Side-chain substitutions in a minibinder against a staphylococcal MepB family protein

The target is a MepB family protein from Staphylococcus: MITINNNSNSLFNKLKETKLAFSFEALNIENWNQAYEAINFMFNHVTFKSRLARKTPKKRGYFVAIWRKNDQGNNVPFNYDEMEDKLVINILDGVKKGQFIFQKEILMRKNILSSEKQKGKMAFRVYPSWEKDLNKTAKLTQKWQLDYFVDLSYDVDEQKLIELYT

The starting binder is the first parent sequence: SKEEIEEEIQKVVGALFELIFRQDLGAEESQERLNIIKEEFEKLVELLKDDPKYQESLHDSEQGFNEFQKELKEAIAEFKKAEEEAKQ

Computed backbone of the complex, before any changes:
């Protein structure tokens, strides 16, 4: 059970050790449920939203909350116009750790963000490179998601990391 | 008040979401908790269902509840499968 604040912070600290020269700018830590580790920040004029994905029992992949509260206080999906430029999904699973750094455009194309035509999702599942033996649908999902994934478990592909964060 | 009922609906949907991640529960206990949460959700929704002011909020809450219920039911099925295999 992850009950401490800032589990995601260990991953951002690891980024500071890379050529990315990462730093938080305009950091905003949201005060709602700490289990999601919700923060927003800027880096190099790009806006980011960050969430912690969590393991569910008996299923491959990790599940992550991507909702907000609207003006009435209700939980709703994000829409494209209000979304930050990028969404970081942090994964910590023992020695396995990594980040997805999604552009909001791919999230819209995959119907994760709301549009005038369709409501988005309140949560979705991510599949890091270490997830194996996936069914057909999950394999297709993993395939497009891995374009946005950096494994942080051991050696880091710093060129890919830089490309995703800029 | 109706505002308090809506707030409680949101708490119930959140509780269902958190139940999805409980690695320490088996199939029977997960199902029992789902039944309790579902019953509470339905009672609260019933209290607001005829009020036009809350129709959009109820629609959003029902969508979220259905998304999370589907995920939990799949997990329960996986727990049952694993429990049956362990008996063999």
């Amino acid at each position: 059970m992850i009950t401490i604040n800032n589990n995601s912070n260990s991953l951002f600290n690891k980024l500071k050790e890379t050529k990315l020269a990462f730093s938080f700018e305009a950091l905003n830590i949201e005060n709602w449920n700490q289990a999601y580790e919700a923060i927003n920040f800027m880096f190099n004029h790009v806006t980011f939203k960050s969430r912690l994905a969590r393991k569910t029992p008996k299923k491959r992949g990790y599940f992550v909350a991507i909702w907000r509260k609207n003006d009435q206080g209700n939980n709703v999906p994000f829409n494209y116009d209000e979304m930050e430029d990028k969404l970081v999904i942090n994964i910590l699973d023992g020695v396995k750790k990594g980040q997805f750094i999604f552009q909001k455009e791919i999230l819209m194309r995959k119907n994760i963000l709301s549009s005038e035509k369709q409501k988005g999702k309140m949560a979705f599942r991510v599949y890091p490179s270490w997830e194996k033996d996936l069914n057909k649908t999950a394999k297709l999902t993993q395939k497009w998601q891995l374009d946005y994934f950096v494994d942080l478990s051991y050696d880091v592909d710093e060129q890919k990391l830089i490309e995703l964060y800029t | 008040s109706k505002e308090e009922i809506e707030e409680e609906i949101q708490k119930v949907v959140g509780a269902l979401f958190e139940l999805i991640f409980r690695q320490d529960l088996g199939a029977e206990e997960s199902q029992e908790r789902l039944n309790i949460i579902k019953e509470e959700f339905e009672k609260l929704v019933e209290l607001l269902k005829d009020d036009p002011k809350y129709q959009e909020s109820l629609h959003d809450s029902e969508q979220g509840f259905n998304e999370f219920q589907k995920e939990l039911k799949e997990a329960i099925a996986e727990f049952k499968k694993a429990e049956e295999e362990a008996k063999q």

All structures and outcomes here are computed from predicted interfaces, not measured.

1. E18->D with F79->I leaves the predicted stability of the complex about unchanged. In binder helix 1, the shorter D18 gives up the salt bridge to target R54. In helix 3, I79 still rests against target P57 but no longer reaches K58. These lost contacts appear dispensable here, and the parent sequence stays as it is.

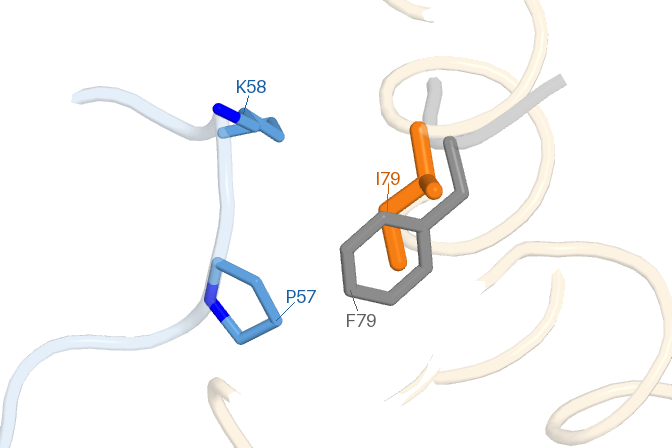
F79->I beside target P57 and K58, with the old side chain gray, the new one orange and target residues blue. Dashes in these pictures mark polar contacts in a single prediction; the text follows the consensus of the predictions, so the two can differ.

2. Judged against the parent sequence, the I20->V mutant's predicted hold on the target is far looser. I20, in helix 1, lies against target T56 and F63, and with valine there the binder cannot be placed reliably. Valine is only one carbon smaller, which suggests that this packing needs the full reach of isoleucine.

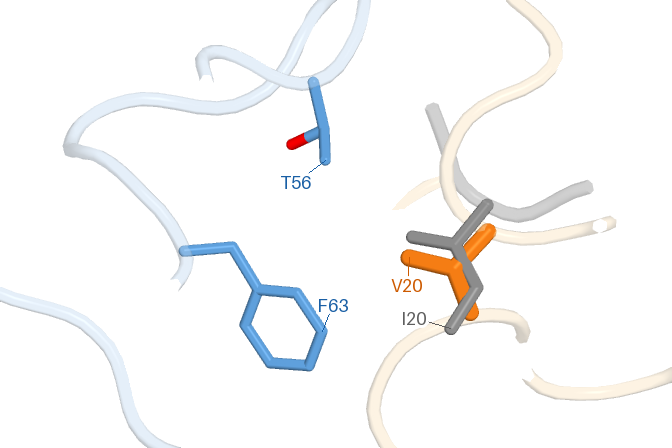
I20->V with target T56 and F63.

3. Applied to the parent sequence, E18->D with D60->N is predicted to disfavor binding. Binder E18 pairs with target R54, while D60, in helix 3, pairs with target K119 and touches V76. Disturbing both salt bridges at once may be the cost, but the mutant's placement is uncertain and neither substitution can be blamed alone.

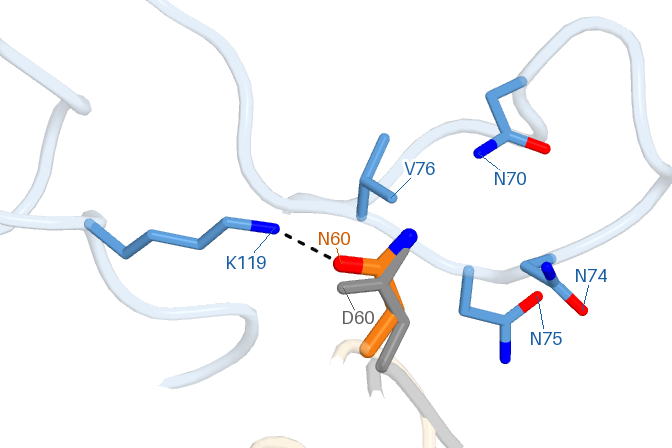
D60->N among target N74, N75, V76 and K119.

4. The F17->D mutant is predicted to be a far weaker binder than the parent sequence. F17, in helix 1, nestles among target Y36, F63, A65 and W67, and no dependable complex emerges with aspartate. A small, charged side chain probably leaves this hydrophobic patch unfilled and is costly to remove from water.

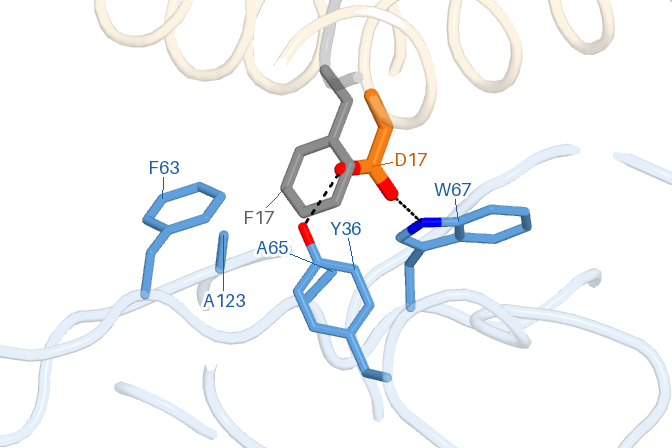
F17->D facing target Y36, F63, A65 and W67.

5. Carrying Q23->K and H59->E, the binder is expected to attach much less firmly. Its loop residue Q23 leans on target P57, whereas H59, in helix 3, only grazes target K119. The mutant has no well-defined bound position. Repulsion between the new lysine and target K55 and K58 is plausible, though this pair does not isolate it.

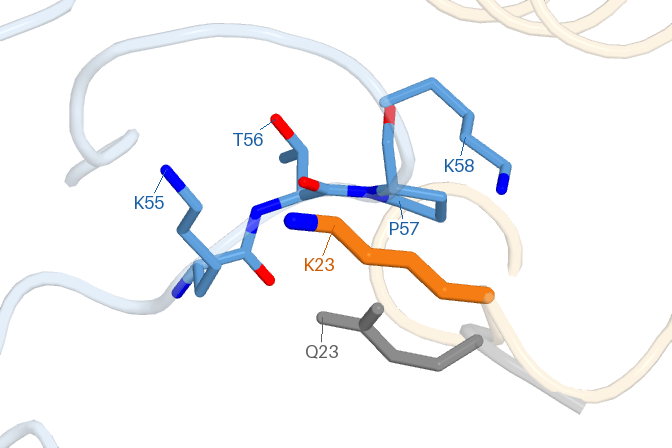
Q23->K laid onto the parent's pose, near target K55, T56, P57 and K58.

6. F79->Y destabilizes the modelled complex. The original ring in helix 3 lies against target P57 and K58, and the mutant's contacts cannot be assigned with confidence. Since isoleucine is tolerated here in mutant 1, the difficulty may be the polarity or extra length of the hydroxyl group.

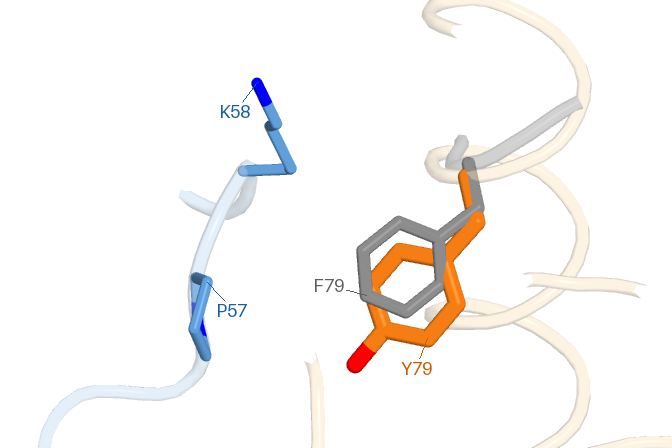
F79->Y next to target P57 and K58.

7. With F21->W, the predicted hold on the target is much looser than that of the parent sequence. F21, in helix 1, fits against target R54, T56 and F63. The larger indole ring may not fit the same space, although there is no trustworthy bound structure to confirm a clash.

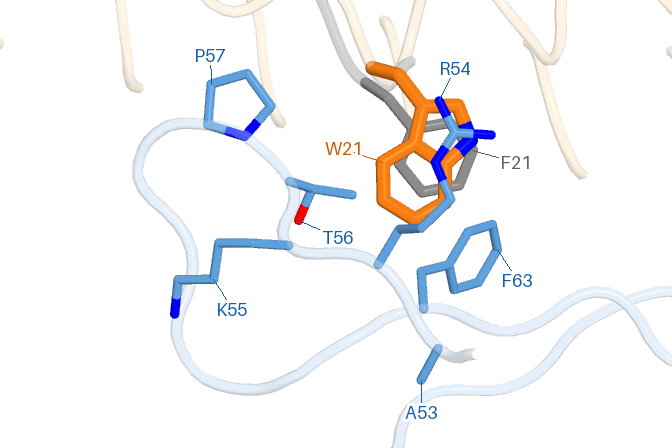
F21->W laid onto the parent's pose, with target R54, T56 and F63.

8. E67->D strongly disfavors binding in the prediction. From helix 3, E67 lies against target M122 and hydrogen-bonds to its backbone, while the mutant finds no convincing placement. Aspartate keeps the charge but is a methylene shorter, so reach to that backbone is probably what matters.

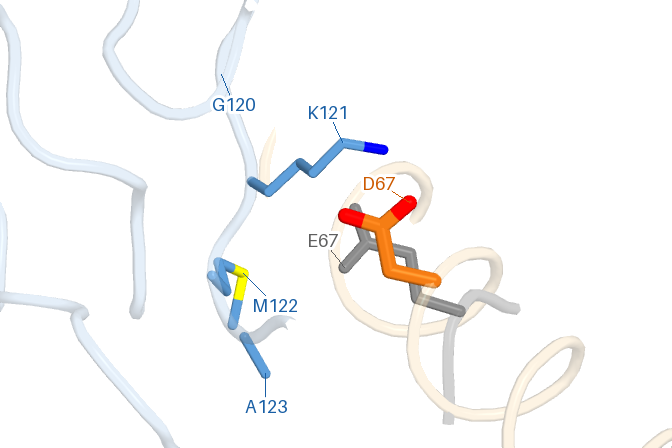
E67->D alongside target G120, K121, M122 and A123.

9. The mutant with S57->L and E71->F is computed to be a much weaker binder. Both positions are in helix 3, where S57 hydrogen-bonds to target N74, and E71 forms salt bridges with target K59 and R125 while touching F63. Neither nonpolar replacement can supply those polar interactions. The bound arrangement becomes uncertain, and either substitution could be responsible.

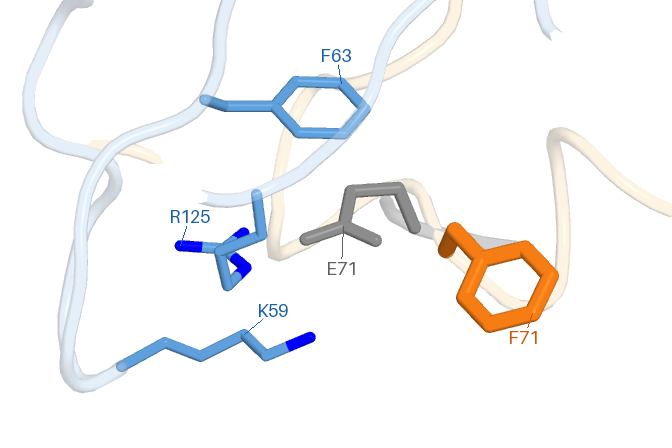
E71->F laid onto the parent's pose, with target K59, F63 and R125.

10. Carrying E6->K, the binder is predicted to attach far more firmly. E6, in helix 1, hydrogen-bonds to target N74. Lysine keeps that partner and also bonds to the backbone of target Q72, probably because its long side chain can donate a hydrogen bond to a carbonyl, which glutamate cannot. This mutant becomes the parent sequence.

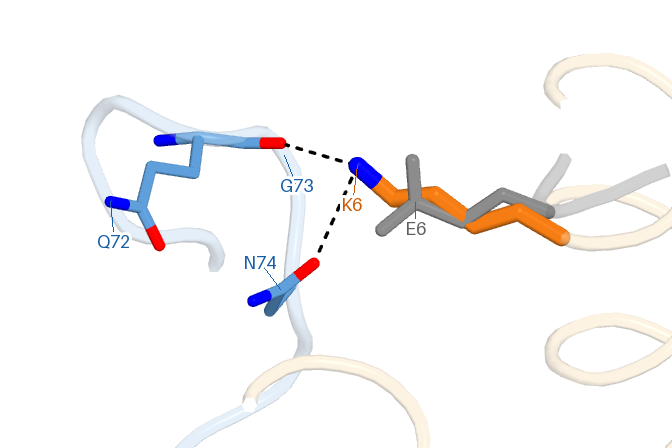
E6->K beside target Q72, G73 and N74.

11. F65->Y with E67->Y greatly destabilizes the predicted complex. In helix 3, F65 has no consistent target contact, whereas E67 lies along target K121 and M122 and bonds to the M122 backbone. The mutant cannot be positioned reliably. Losing the glutamate is a likely cause, given mutant 8, but an effect of Y65 on the binder itself is not excluded.

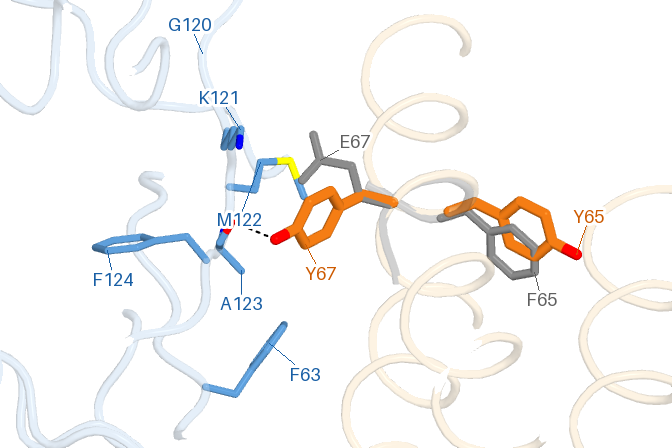
E67->Y and F65->Y with target F63, K121 and M122.

12. Against the parent sequence, the mutant with F21->Y and E74->L has a far looser modelled hold. It adds a hydroxyl to the ring that meets target R54, T56 and F63, and it removes a helix 3 salt bridge to target K59. With no clear bound structure, the two effects cannot be separated.

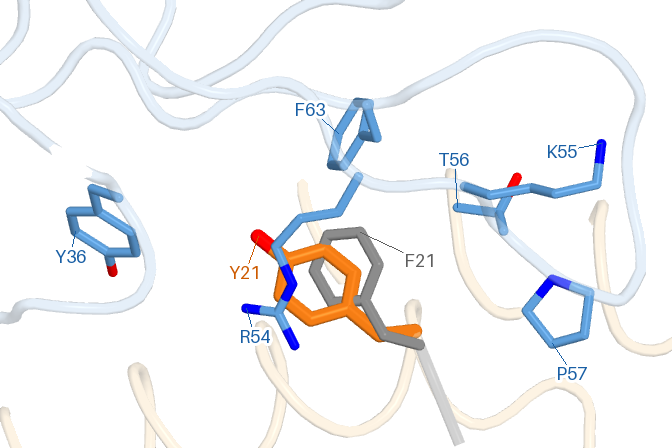
F21->Y laid onto the parent's pose, near target R54, T56 and F63.

13. Applied to the parent sequence, A75->I is predicted to favor binding. The helix 3 alanine touches target K58 and K59, while isoleucine meets T56, P57 and K59, presumably filling the space against this loop better. Elsewhere, binder Q23 gains a hydrogen bond to the target K55 backbone, and binder Q10 loses one to target K69. I75 joins K6 in the parent sequence.

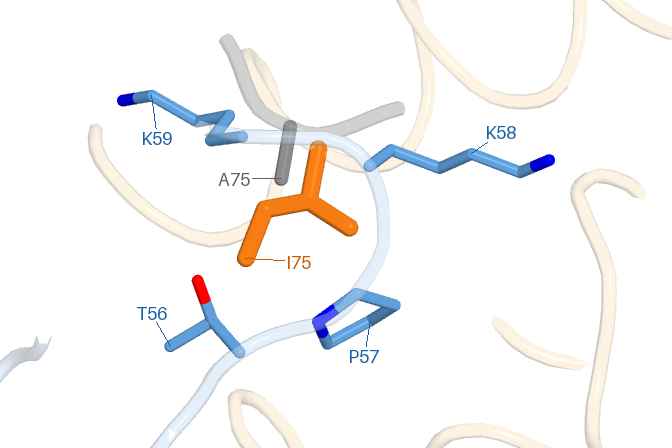
A75->I against target T56, P57, K58 and K59.

14. With F17->D and F21->D, the mutant is predicted to be a far weaker binder. Together these helix 1 rings cover target Y36, R54, T56, F63, A65 and W67, and without them no credible complex forms. As in mutant 4, charge seems unable to replace aromatic packing, even with target R54 nearby.

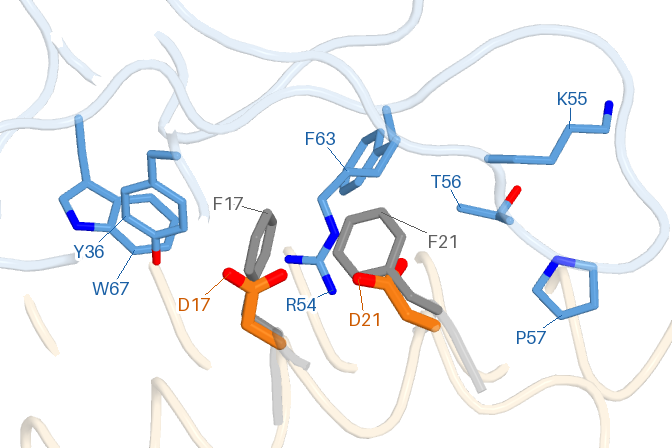
F17->D and F21->D laid onto the parent's pose, with target Y36, R54, T56, F63 and W67.

15. Carrying H59->E alone, the binder is expected to attach about as firmly as before. The faint contact with target K119 disappears, and binder Q10 regains its bond to target K69. This points toward Q23->K as the trouble in mutant 5, although that mutant has a different parent. H59->E is not carried forward.

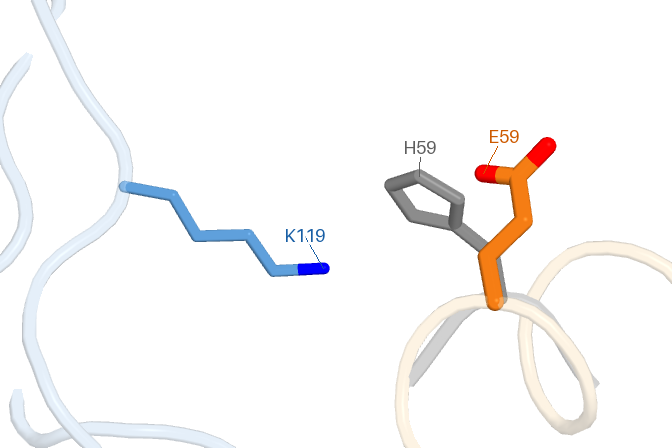
H59->E near target K119.

16. Q23->E with H59->E leaves the modelled complex about as stable as the parent's. In the binder loop, E23 still touches target P57 but loses the hydrogen bond to the K55 backbone. E59 again makes no lasting contact, and the bond from binder Q10 to target K69 returns. Position 23 seems to accept negative charge beside this lysine-rich target loop. The parent sequence is retained.

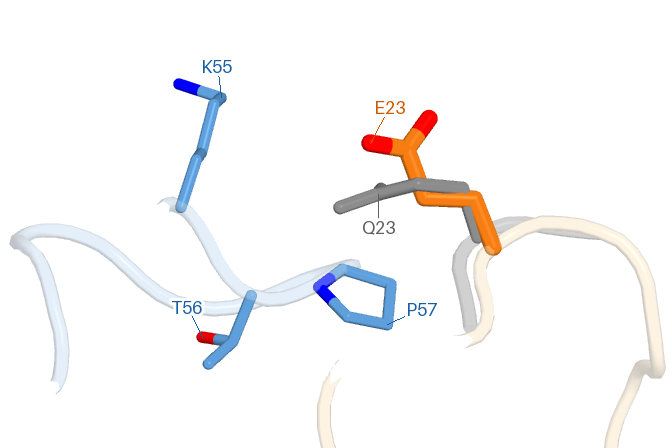
Q23->E with target K55, T56 and P57.

17. Judged against the parent sequence, the mutant with D60->A and F79->I has a firmer predicted hold. A60 loses the salt bridge to target K119 and only brushes N74, N75 and V76, while I79 keeps target P57 but releases K58. Binder A82 now meets that lysine, Q10 bonds to target K69, and I20 loses contact with target T56. These exchanges do not clearly explain the gain, and neither substitution is tested alone. Both enter the parent sequence.

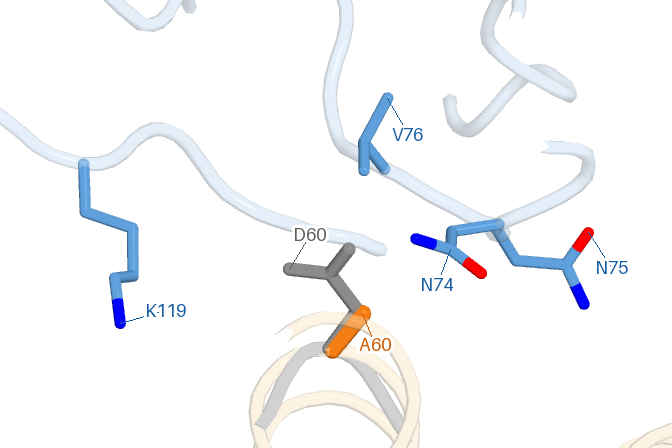
D60->A among target N74, N75, V76 and K119.

18. E71->M is predicted to disfavor binding strongly. Methionine still lies against target K59 and F63 but cannot form glutamate's salt bridges with K59 and R125. Binder K6 also loses its bond to target N74, and binder E78 its contact with target K58. Packing alone appears insufficient at position 71, consistent with mutant 9, and the glutamate stays.

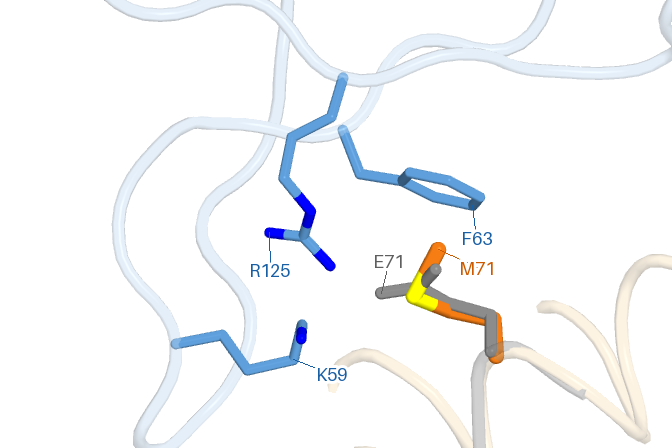
E71->M beside target K59, F63 and R125.

The best design overall carries E6->K, D60->A, A75->I and F79->I, and is predicted to bind far better than the starting binder: SKEEIKEEIQKVVGALFELIFRQDLGAEESQERLNIIKEEFEKLVELLKDDPKYQESLHASEQGFNEFQKELKEIIAEIKKAEEEAKQ

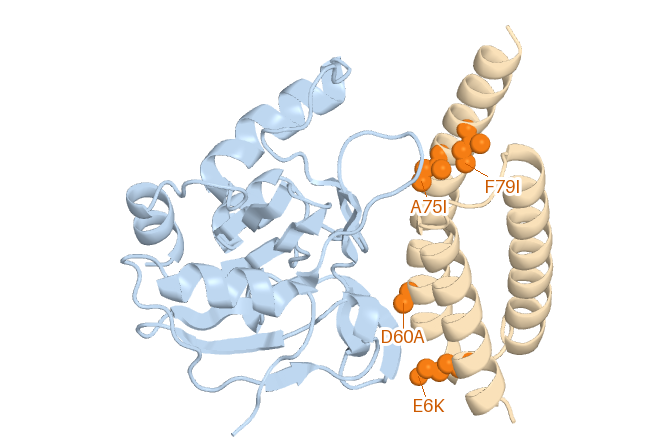
The whole final complex, with the target pale blue, the binder pale orange and side chains that differ from the start as orange spheres.

The predictions favor a closely fitted hydrophobic group on binder helix 1, with F17, I20 and F21 gathered around target F63 and F17 extending to Y36, A65 and W67. Polar side chains hold the surrounding interface. Binder position 6 favors lysine, which reaches target Q72 and N74. Position 67 favors the length of glutamate for the target M122 backbone, and position 71 its negative charge for target K59 and R125. Against the target loop from T56 to K59, isoleucine does better than alanine at binder position 75, and either phenylalanine or isoleucine serves at 79.

The predictions argue against introducing aspartate at binder position 17, shortening 20 or 67, enlarging the ring at 21, making 71 nonpolar, placing tyrosine at 79 and, less certainly, placing lysine at 23. Salt bridges need to be judged individually: those of binder E18 and D60 can each be lost in some combinations, whereas those of E71 appear central to predicted binding.